Changing a minibinder against 1,4-dihydroxy-2-naphthoyl-CoA thioesterase 2

The target, a thioesterase from flowering plants (Mesangiospermae), is shown as this sequence, possibly a single domain: MDPKSPEFIIDQPLKILGFVFDELSATRVSGHLTLTEKCCQPFKVLHGGVSALIAEALASLGAGIASGFKRVAGIHLSIHHLRPAALGEIVFAESFPVSVGKNIQVWEVRLWKAKKTETPDNKIMVSTSRVTLFCGLPIPDHVKDAPDELKKVISKL

The starting binder has 84 residues: HHHDDDGDEEDDERYAEFMRAIERFHGAAEREARGEDVDLDEYVEEIARALRRMLEDNPDDEEFREAVEDFAENGGDDMRAALQ

Co-folded model of the target and the binder:
Amino acid sequence: MDPKSPEFIIDQPLKILGFVFDELSATRVSGHLTLTEKCCQPFKVLHGGVSALIAEALASLGAGIASGFKRVAGIHLSIHHLRPAALGEIVFAESFPVSVGKNIQVWEVRLWKAKKTETPDNKIMVSTSRVTLFCGLPIPDHVKDAPDELKKVISKL
Amino acid sequence: HHHDDDGDEEDDERYAEFMRAIERFHGAAEREARGEDVDLDEYVEEIARALRRMLEDNPDDEEFREAVEDFAENGGDDMRAALQ
Repeated sequence: MDPKSPEFIIDQPLKILGFVFDELSATRVSGHLTLTEKCCQPFKVLHGGVSALIAEALASLGAGIASGFKRVAGIHLSIHHLRPAALGEIVFAESFPVSVGKNIQVWEVRLWKAKKTETPDNKIMVSTSRVTLFCGLPIPDHVKDAPDELKKVISKL
Repeated sequence: HHHDDDGDEEDDERYAEFMRAIERFHGAAEREARGEDVDLDEYVEEIARALRRMLEDNPDDEEFREAVEDFAENGGDDMRAALQ
């Protein structure tokens, strides 16, 4: 694992788990995760805490971009666990804003997996989440460059 | 000794005060959802006060000042809308 890769700069816990970002913008953040043993609880299904981590991370990143790369803090997370995902399956995640105020944003995050059929409605919902974020906290001096570094990584997408 | 200066400790305390106010708001919102007569505006004001104290420690941060001012004006509606 390369700690200087662009994906690692965006979110280290997600990179360690093997999450791959597909879209990063002010209106949508998405990606996917192939489930390995480190993503799973002892019964070989996706750990609910990993689902919550994905939800928090994608919403925080989207809210950050939408706020102009201000410092954000997650202040509330709700998650509904709907169906399991098994070791070896691919879980897709997408997030989008529900409400974008100047300093309070709400993002919805959906996790799903695909059926093996080729029908248009091939999504099986794994979880749904709402994340509330406060945008605009003071940035500590020792990380004052973080917004510009994140802008660089995201702008090449 | 090996500790950072006292400025970092004050920032941690301000962040914790803000997050406690947030937690109290959500706890109050849960009580209201269960049928209790709760004045959520009182809890929104506690959040606003925590933000103003944090601004006092960051007086030259124009972006944060704007966030604090916006919360004072719109934060109650925004926090309530987020509960939906």

The site on the target combines strand residues, including G74, I75, H76, I104 and F134, with loops carrying G101 to N103 and G136 to P138. The binder faces it with three helices and the loop after helix 2. Nothing here is measured in a lab: the structures are predictions, and each effect is judged from the modelled interface. Each step starts from the best design so far and is compared with it.

1. N58→Y alters a binder loop residue that rests against the target's P138. Predicted affinity is essentially unchanged, and the starting design stays. The tyrosine also lies against P138, while binder F71 gains contact with target F134 and a backbone hydrogen bond to N103. Aromatic rings often pair well with proline, but here that brings no net benefit.

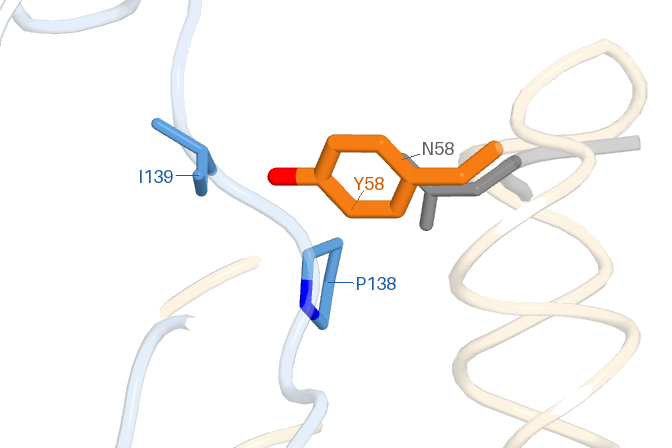
N58→Y beside target P138 and I139, with the old side chain gray, the new one orange and target residues blue. Only one of the repeated predictions is pictured each time, with dashes for its possible hydrogen bonds; the text goes by what most predictions agree on, which may be fewer bonds.

2. M19→S/F71→Q replaces two hydrophobic binder residues: M19 in helix 1 touches target I75, and F71 in helix 3 touches I104. Predicted affinity is far lower, and the model cannot place the binder with confidence. Smaller, polar side chains probably cover these isoleucines poorly, though either change could be responsible.

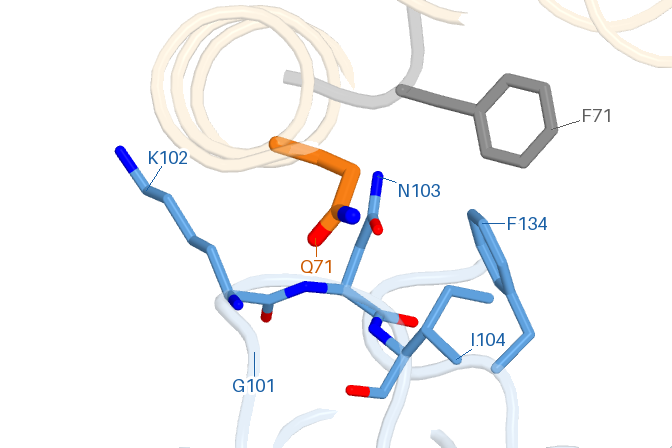
F71→Q, overlaid on the earlier pose, with target G101 to I104 and F134.

3. In L51→G/D70→N, the binder's helix 2 leucine contacts target F134, and its helix 3 aspartate lies along K102. The pair is predicted to destabilize the complex. N70 stays by K102 and hydrogen bonds to N103, but G51 has no lasting contact. The interface shifts too, with binder M19, M54 and N58 losing contacts as I22, H26 and A67 gain others. Glycine removes a hydrophobic side chain and tends to loosen helices, making it the likelier cause, although the lost charge at 70 may also count.

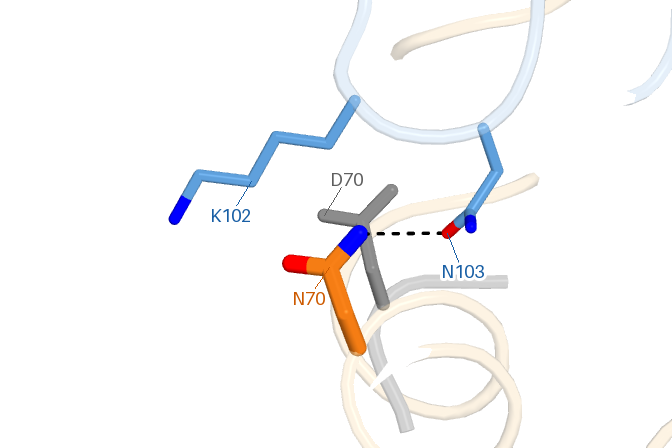
D70→N with target K102 and N103.

4. F64→Q/F71→Y changes two rings on binder helix 3, the first against target L137 and P138, the second against I104. Predicted affinity drops sharply, and no reliable binding pose emerges. Both changes bring polar groups to nonpolar surfaces, where they may be costly to bury, but their effects cannot be separated.

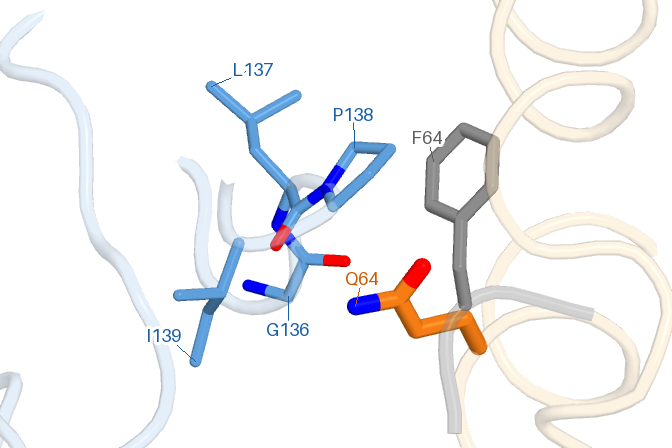
F64→Q, superimposed on the earlier pose, near target G136 to I139.

5. E63→D/A67→L also falls on helix 3. Binder E63 only grazes target K70, and A67 just brushes N103 and F134 to G136. Predicted affinity is higher, and this becomes the best design so far. D63 forms a salt bridge with K70, and L67 settles against N103, F134 and G136. Binder Y15 gains contact with A73 and H26 hydrogen bonds to the I75 backbone, while M19, M54 and D78 each give up some packing. Charge pairing and the filling of space left by alanine are both plausible contributors.

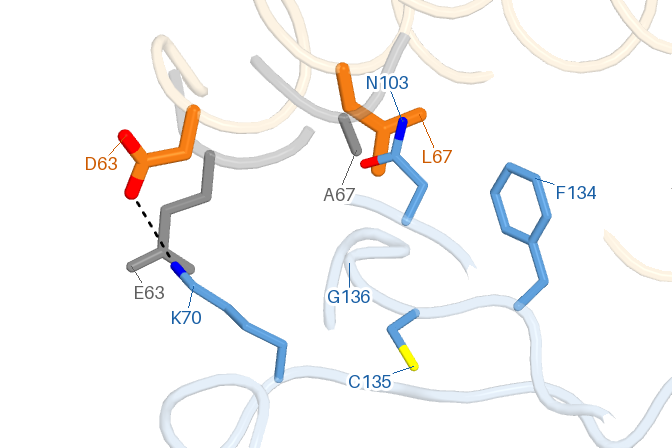
E63→D and A67→L with target K70, N103 and F134 to G136.

6. D11→E/F64→I lengthens a binder helix 1 residue that touches target P140 and replaces the ring against L137 and P138. The complex is predicted to be strongly destabilized, with no trustworthy pose. Isoleucine is still hydrophobic, so if position 64 is the cause, shape probably matters as well as nonpolar character. The change at 11 cannot be excluded.

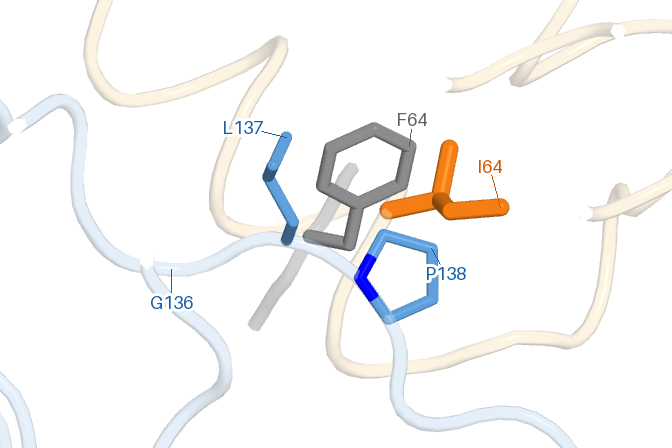
F64→I, placed on the earlier pose, beside target G136, L137 and P138.

7. D11→I/I22→E swaps charged and nonpolar character at two sites on binder helix 1, with D11 against target P140 and I22 against I75. Predicted affinity is much lower, and the binder's placement becomes uncertain. A carboxylate facing I75 would shed water without an obvious partner, a reasonable explanation that the accompanying change leaves unproven.

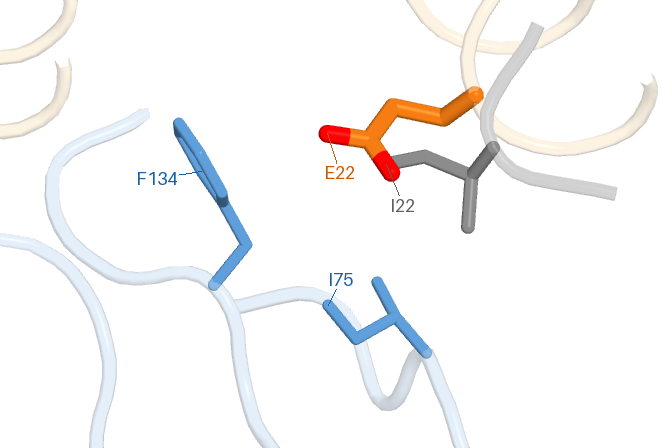
I22→E, overlaid on the earlier pose, with target I75 and F134.

8. D11→S/N58→M changes the binder residues that touch target P140 and P138, respectively. Predicted affinity is lower. M58 keeps the P138 contact, but S11 makes no consistent one, and both the D63 salt bridge to K70 and the H26 hydrogen bond to I75 disappear. These scattered losses suggest a small shift in seating, which either change might cause.

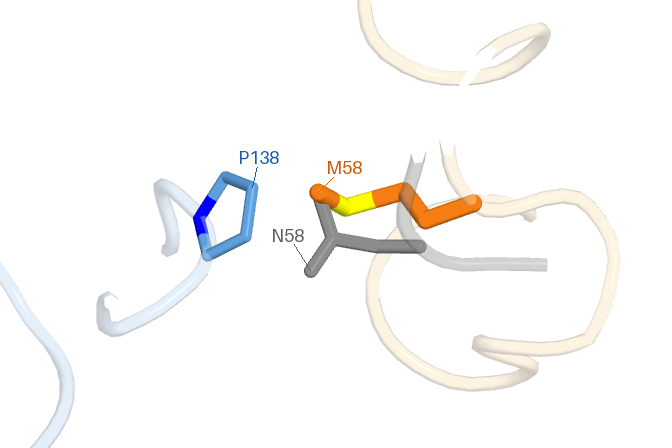
N58→M next to target P138.

9. L51→A/D70→A trims the binder leucine that meets target F134 and the aspartate that, in this design, hydrogen bonds to N103. A large destabilization is predicted, and the model finds no convincing arrangement. Alanine suits helices, so missing side-chain interactions are a likelier explanation than a weakened helix, whether at one position or both.

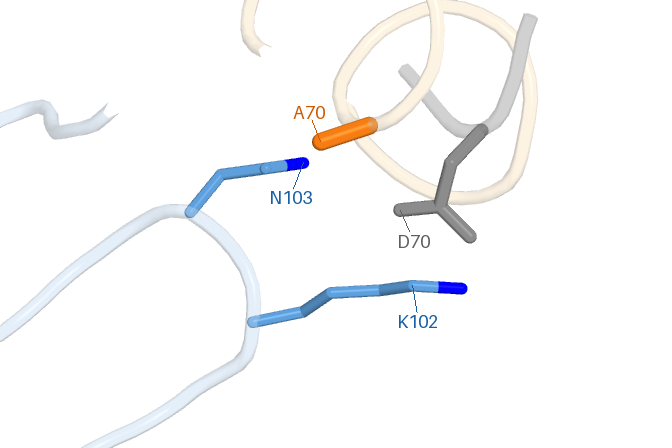
D70→A, superimposed on the earlier pose, near target K102 and N103.

10. N58→Y/L67→T revisits the binder loop position beside target P138 and replaces the leucine touching N103, F134 and G136. Together they are predicted to stabilize the complex, and both are carried forward. Y58 lies against P138, and T67 keeps contact with F134 and G136 while hydrogen bonding to the G136 backbone. Binder M19, M54 and D78 regain their packing, although the D63 salt bridge and H26 hydrogen bond are lost. Tyrosine alone made no difference in step 1, which points toward threonine, whose hydroxyl suits the exposed backbone of a glycine. That earlier background was different, however, so the two may cooperate.

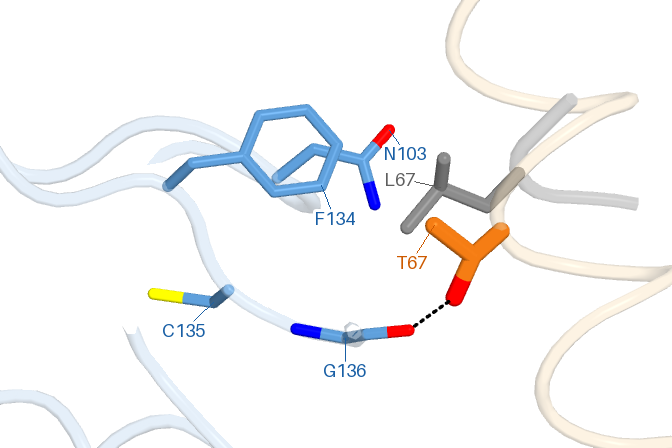
L67→T with target N103, F134, C135 and G136.

11. Y58→L/T67→H replaces the binder's ring at target P138 and its threonine at F134 and G136. Predicted affinity falls steeply, leaving no dependable pose. Position 67 has accommodated alanine, leucine and threonine, so a rigid imidazole may fit badly so close to the target backbone. Losing the tyrosine could also contribute.

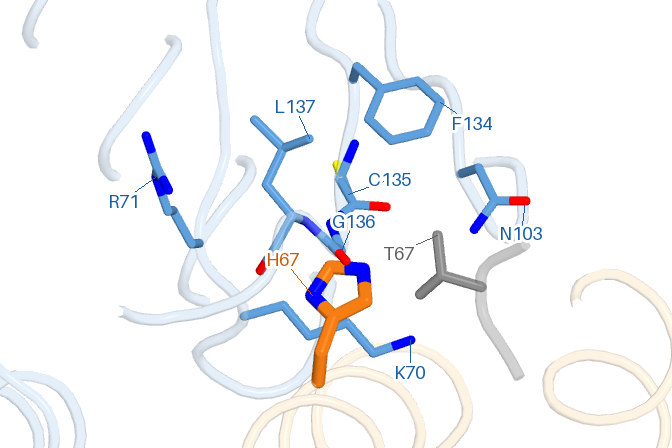
T67→H, placed on the earlier pose, among target K70, R71, N103 and F134 to L137.

12. D78→E adds one methylene to a binder helix 3 residue that touches target I104. This is predicted to stabilize the complex and gives a new best design so far. E78 contacts G101 and I104 and hydrogen bonds to the backbone of K102, N103 and I104, while binder F71 gains contact with N103. With the charge unchanged, the gain probably comes from reach: the longer side chain can bring its carboxylate to the loop's backbone amides.

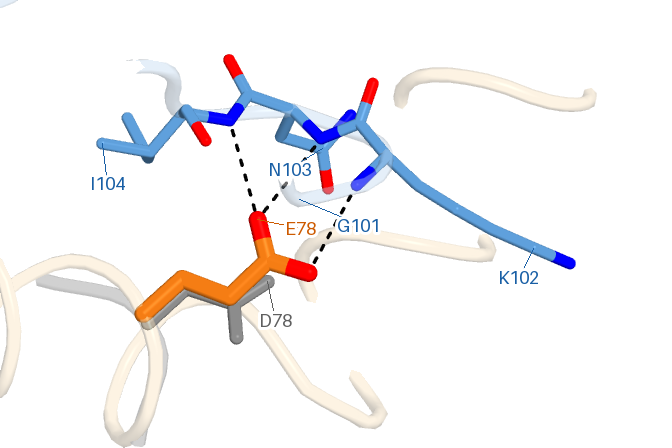
D78→E with target G101, K102, N103 and I104.

13. M19→R/E66→Q replaces the binder methionine against target I75 and a helix 3 glutamate with no persistent target contact. Predicted affinity rises, and both changes are kept. R19 hydrogen bonds to the backbone of G74, whereas Q66 still has no regular partner. Arginine's long reach and ability to donate to a carbonyl make it the more evident explanation, but both changes also make the binder less negative, and neither is tested alone against the previous design.

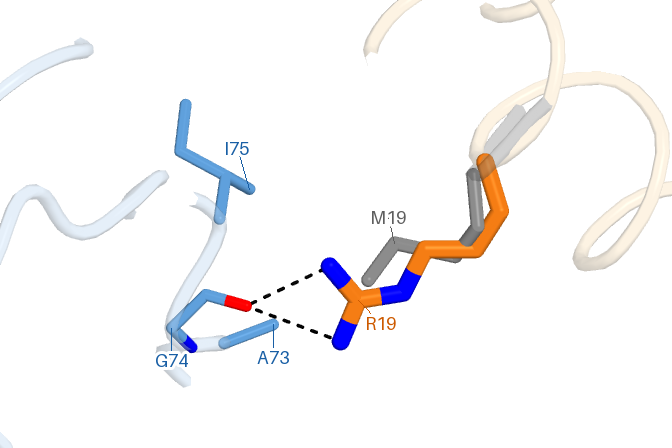
M19→R beside target A73, G74 and I75.

14. R19→N shortens the binder side chain that hydrogen bonds to target G74. Predicted affinity is far lower, and the model no longer settles on a pose. As a lone change, this shows that the prediction depends heavily on position 19. Asparagine can donate hydrogen bonds but is probably too short here. Uncharged methionine was tolerated and serine appeared in a strongly destabilizing pair, so length fits the pattern better than charge alone.

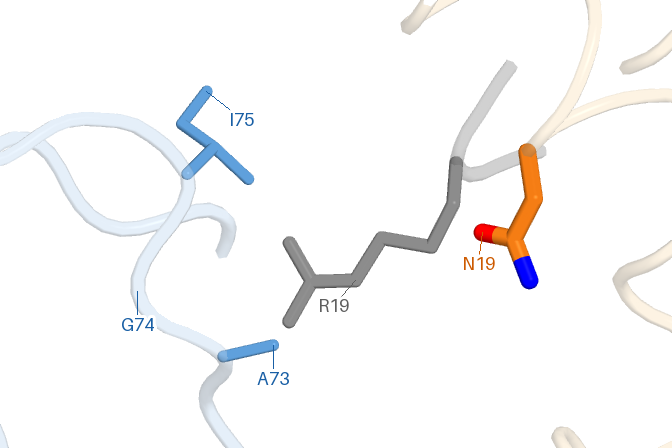
R19→N, overlaid on the earlier pose, near target A73, G74 and I75.

15. F18→I/Y58→I removes two binder rings, one on helix 1 touching target F134 and L137, the other in the loop against P138. The result is a lower predicted affinity. I58 still meets P138, but I18 only skims L137. Binder Y15 gains contact with L137 as M54 loses it, and the R19 hydrogen bond to G74 is gone. Isoleucine seems unable to span the patch that F18 covers, though the change at 58 may share the cost.

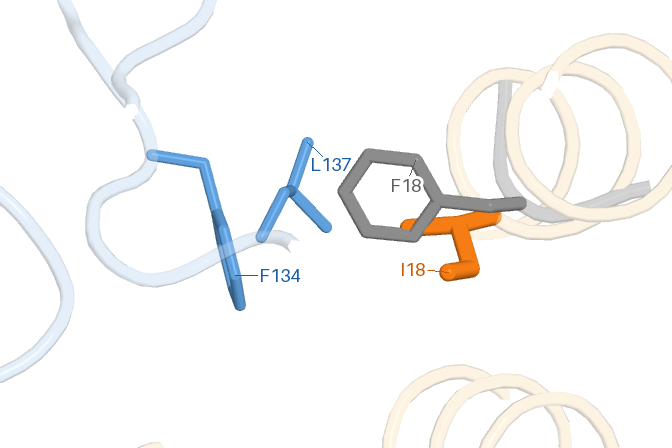
F18→I with target F134 and L137.

16. Y15→L/F64→W changes a binder helix 1 tyrosine in light contact with target R71, A73 and L137, along with the phenylalanine against L137 and P138. The pair is predicted to destabilize the complex greatly. L15 merely brushes R71. W64 touches G136 as well as L137 and P138, but binder F18 and M54 both lose L137. The larger indole may crowd its neighbors away from that leucine, although the missing tyrosine could matter too.

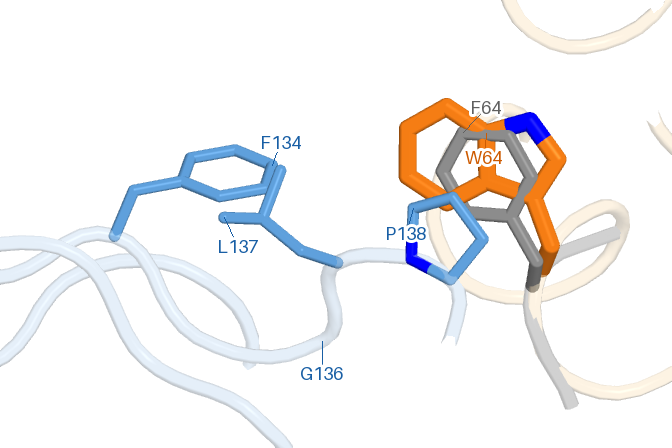
F64→W with target F134, G136, L137 and P138.

The best design overall comes from step 13 and differs from the start by M19→R/N58→Y/E63→D/E66→Q/A67→T/D78→E. Its interface is modelled with confidence, and its predicted affinity is far higher than the starting binder's. Its sequence is: HHHDDDGDEEDDERYAEFRRAIERFHGAAEREARGEDVDLDEYVEEIARALRRMLEDYPDDEDFRQTVEDFAENGGDEMRAALQ

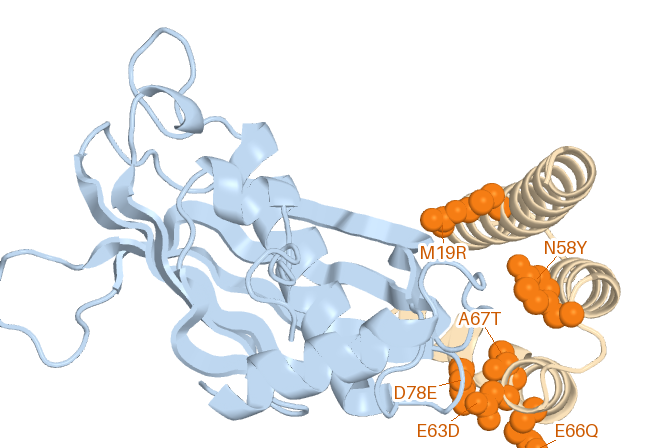
The whole final complex, with the target pale blue, the binder pale orange and side chains that differ from the start as orange spheres.

For this target, the predictions favor a hydrophobic center accompanied by hydrogen bonds to exposed backbone. Binder F18, L51 and F71 cover target F134, while F18, M54 and F64 surround L137, and M54, Y58 and F64 meet P138. Binder I22, H26 and M79 lie against I75, with H26 also reaching H76 and M79 reaching I104. The predictions favor keeping phenylalanine at 18, 64 and 71 and aliphatic side chains at 22 and 51, though that evidence comes from paired changes.

The polar positions appear to need the right length: a long arginine at binder 19 for target G74, a compact threonine at 67 for G136, and glutamate rather than aspartate at 78 for the K102 to I104 backbone. Positions 19 and 78 have the firmest support, since each was changed alone. The predictions argue against a short residue at 19 and, more tentatively, against charge at 22, truncation at 51, histidine at 67, replacing the aspartates at 11 and 70, or reshaping the ring at 64 in either direction.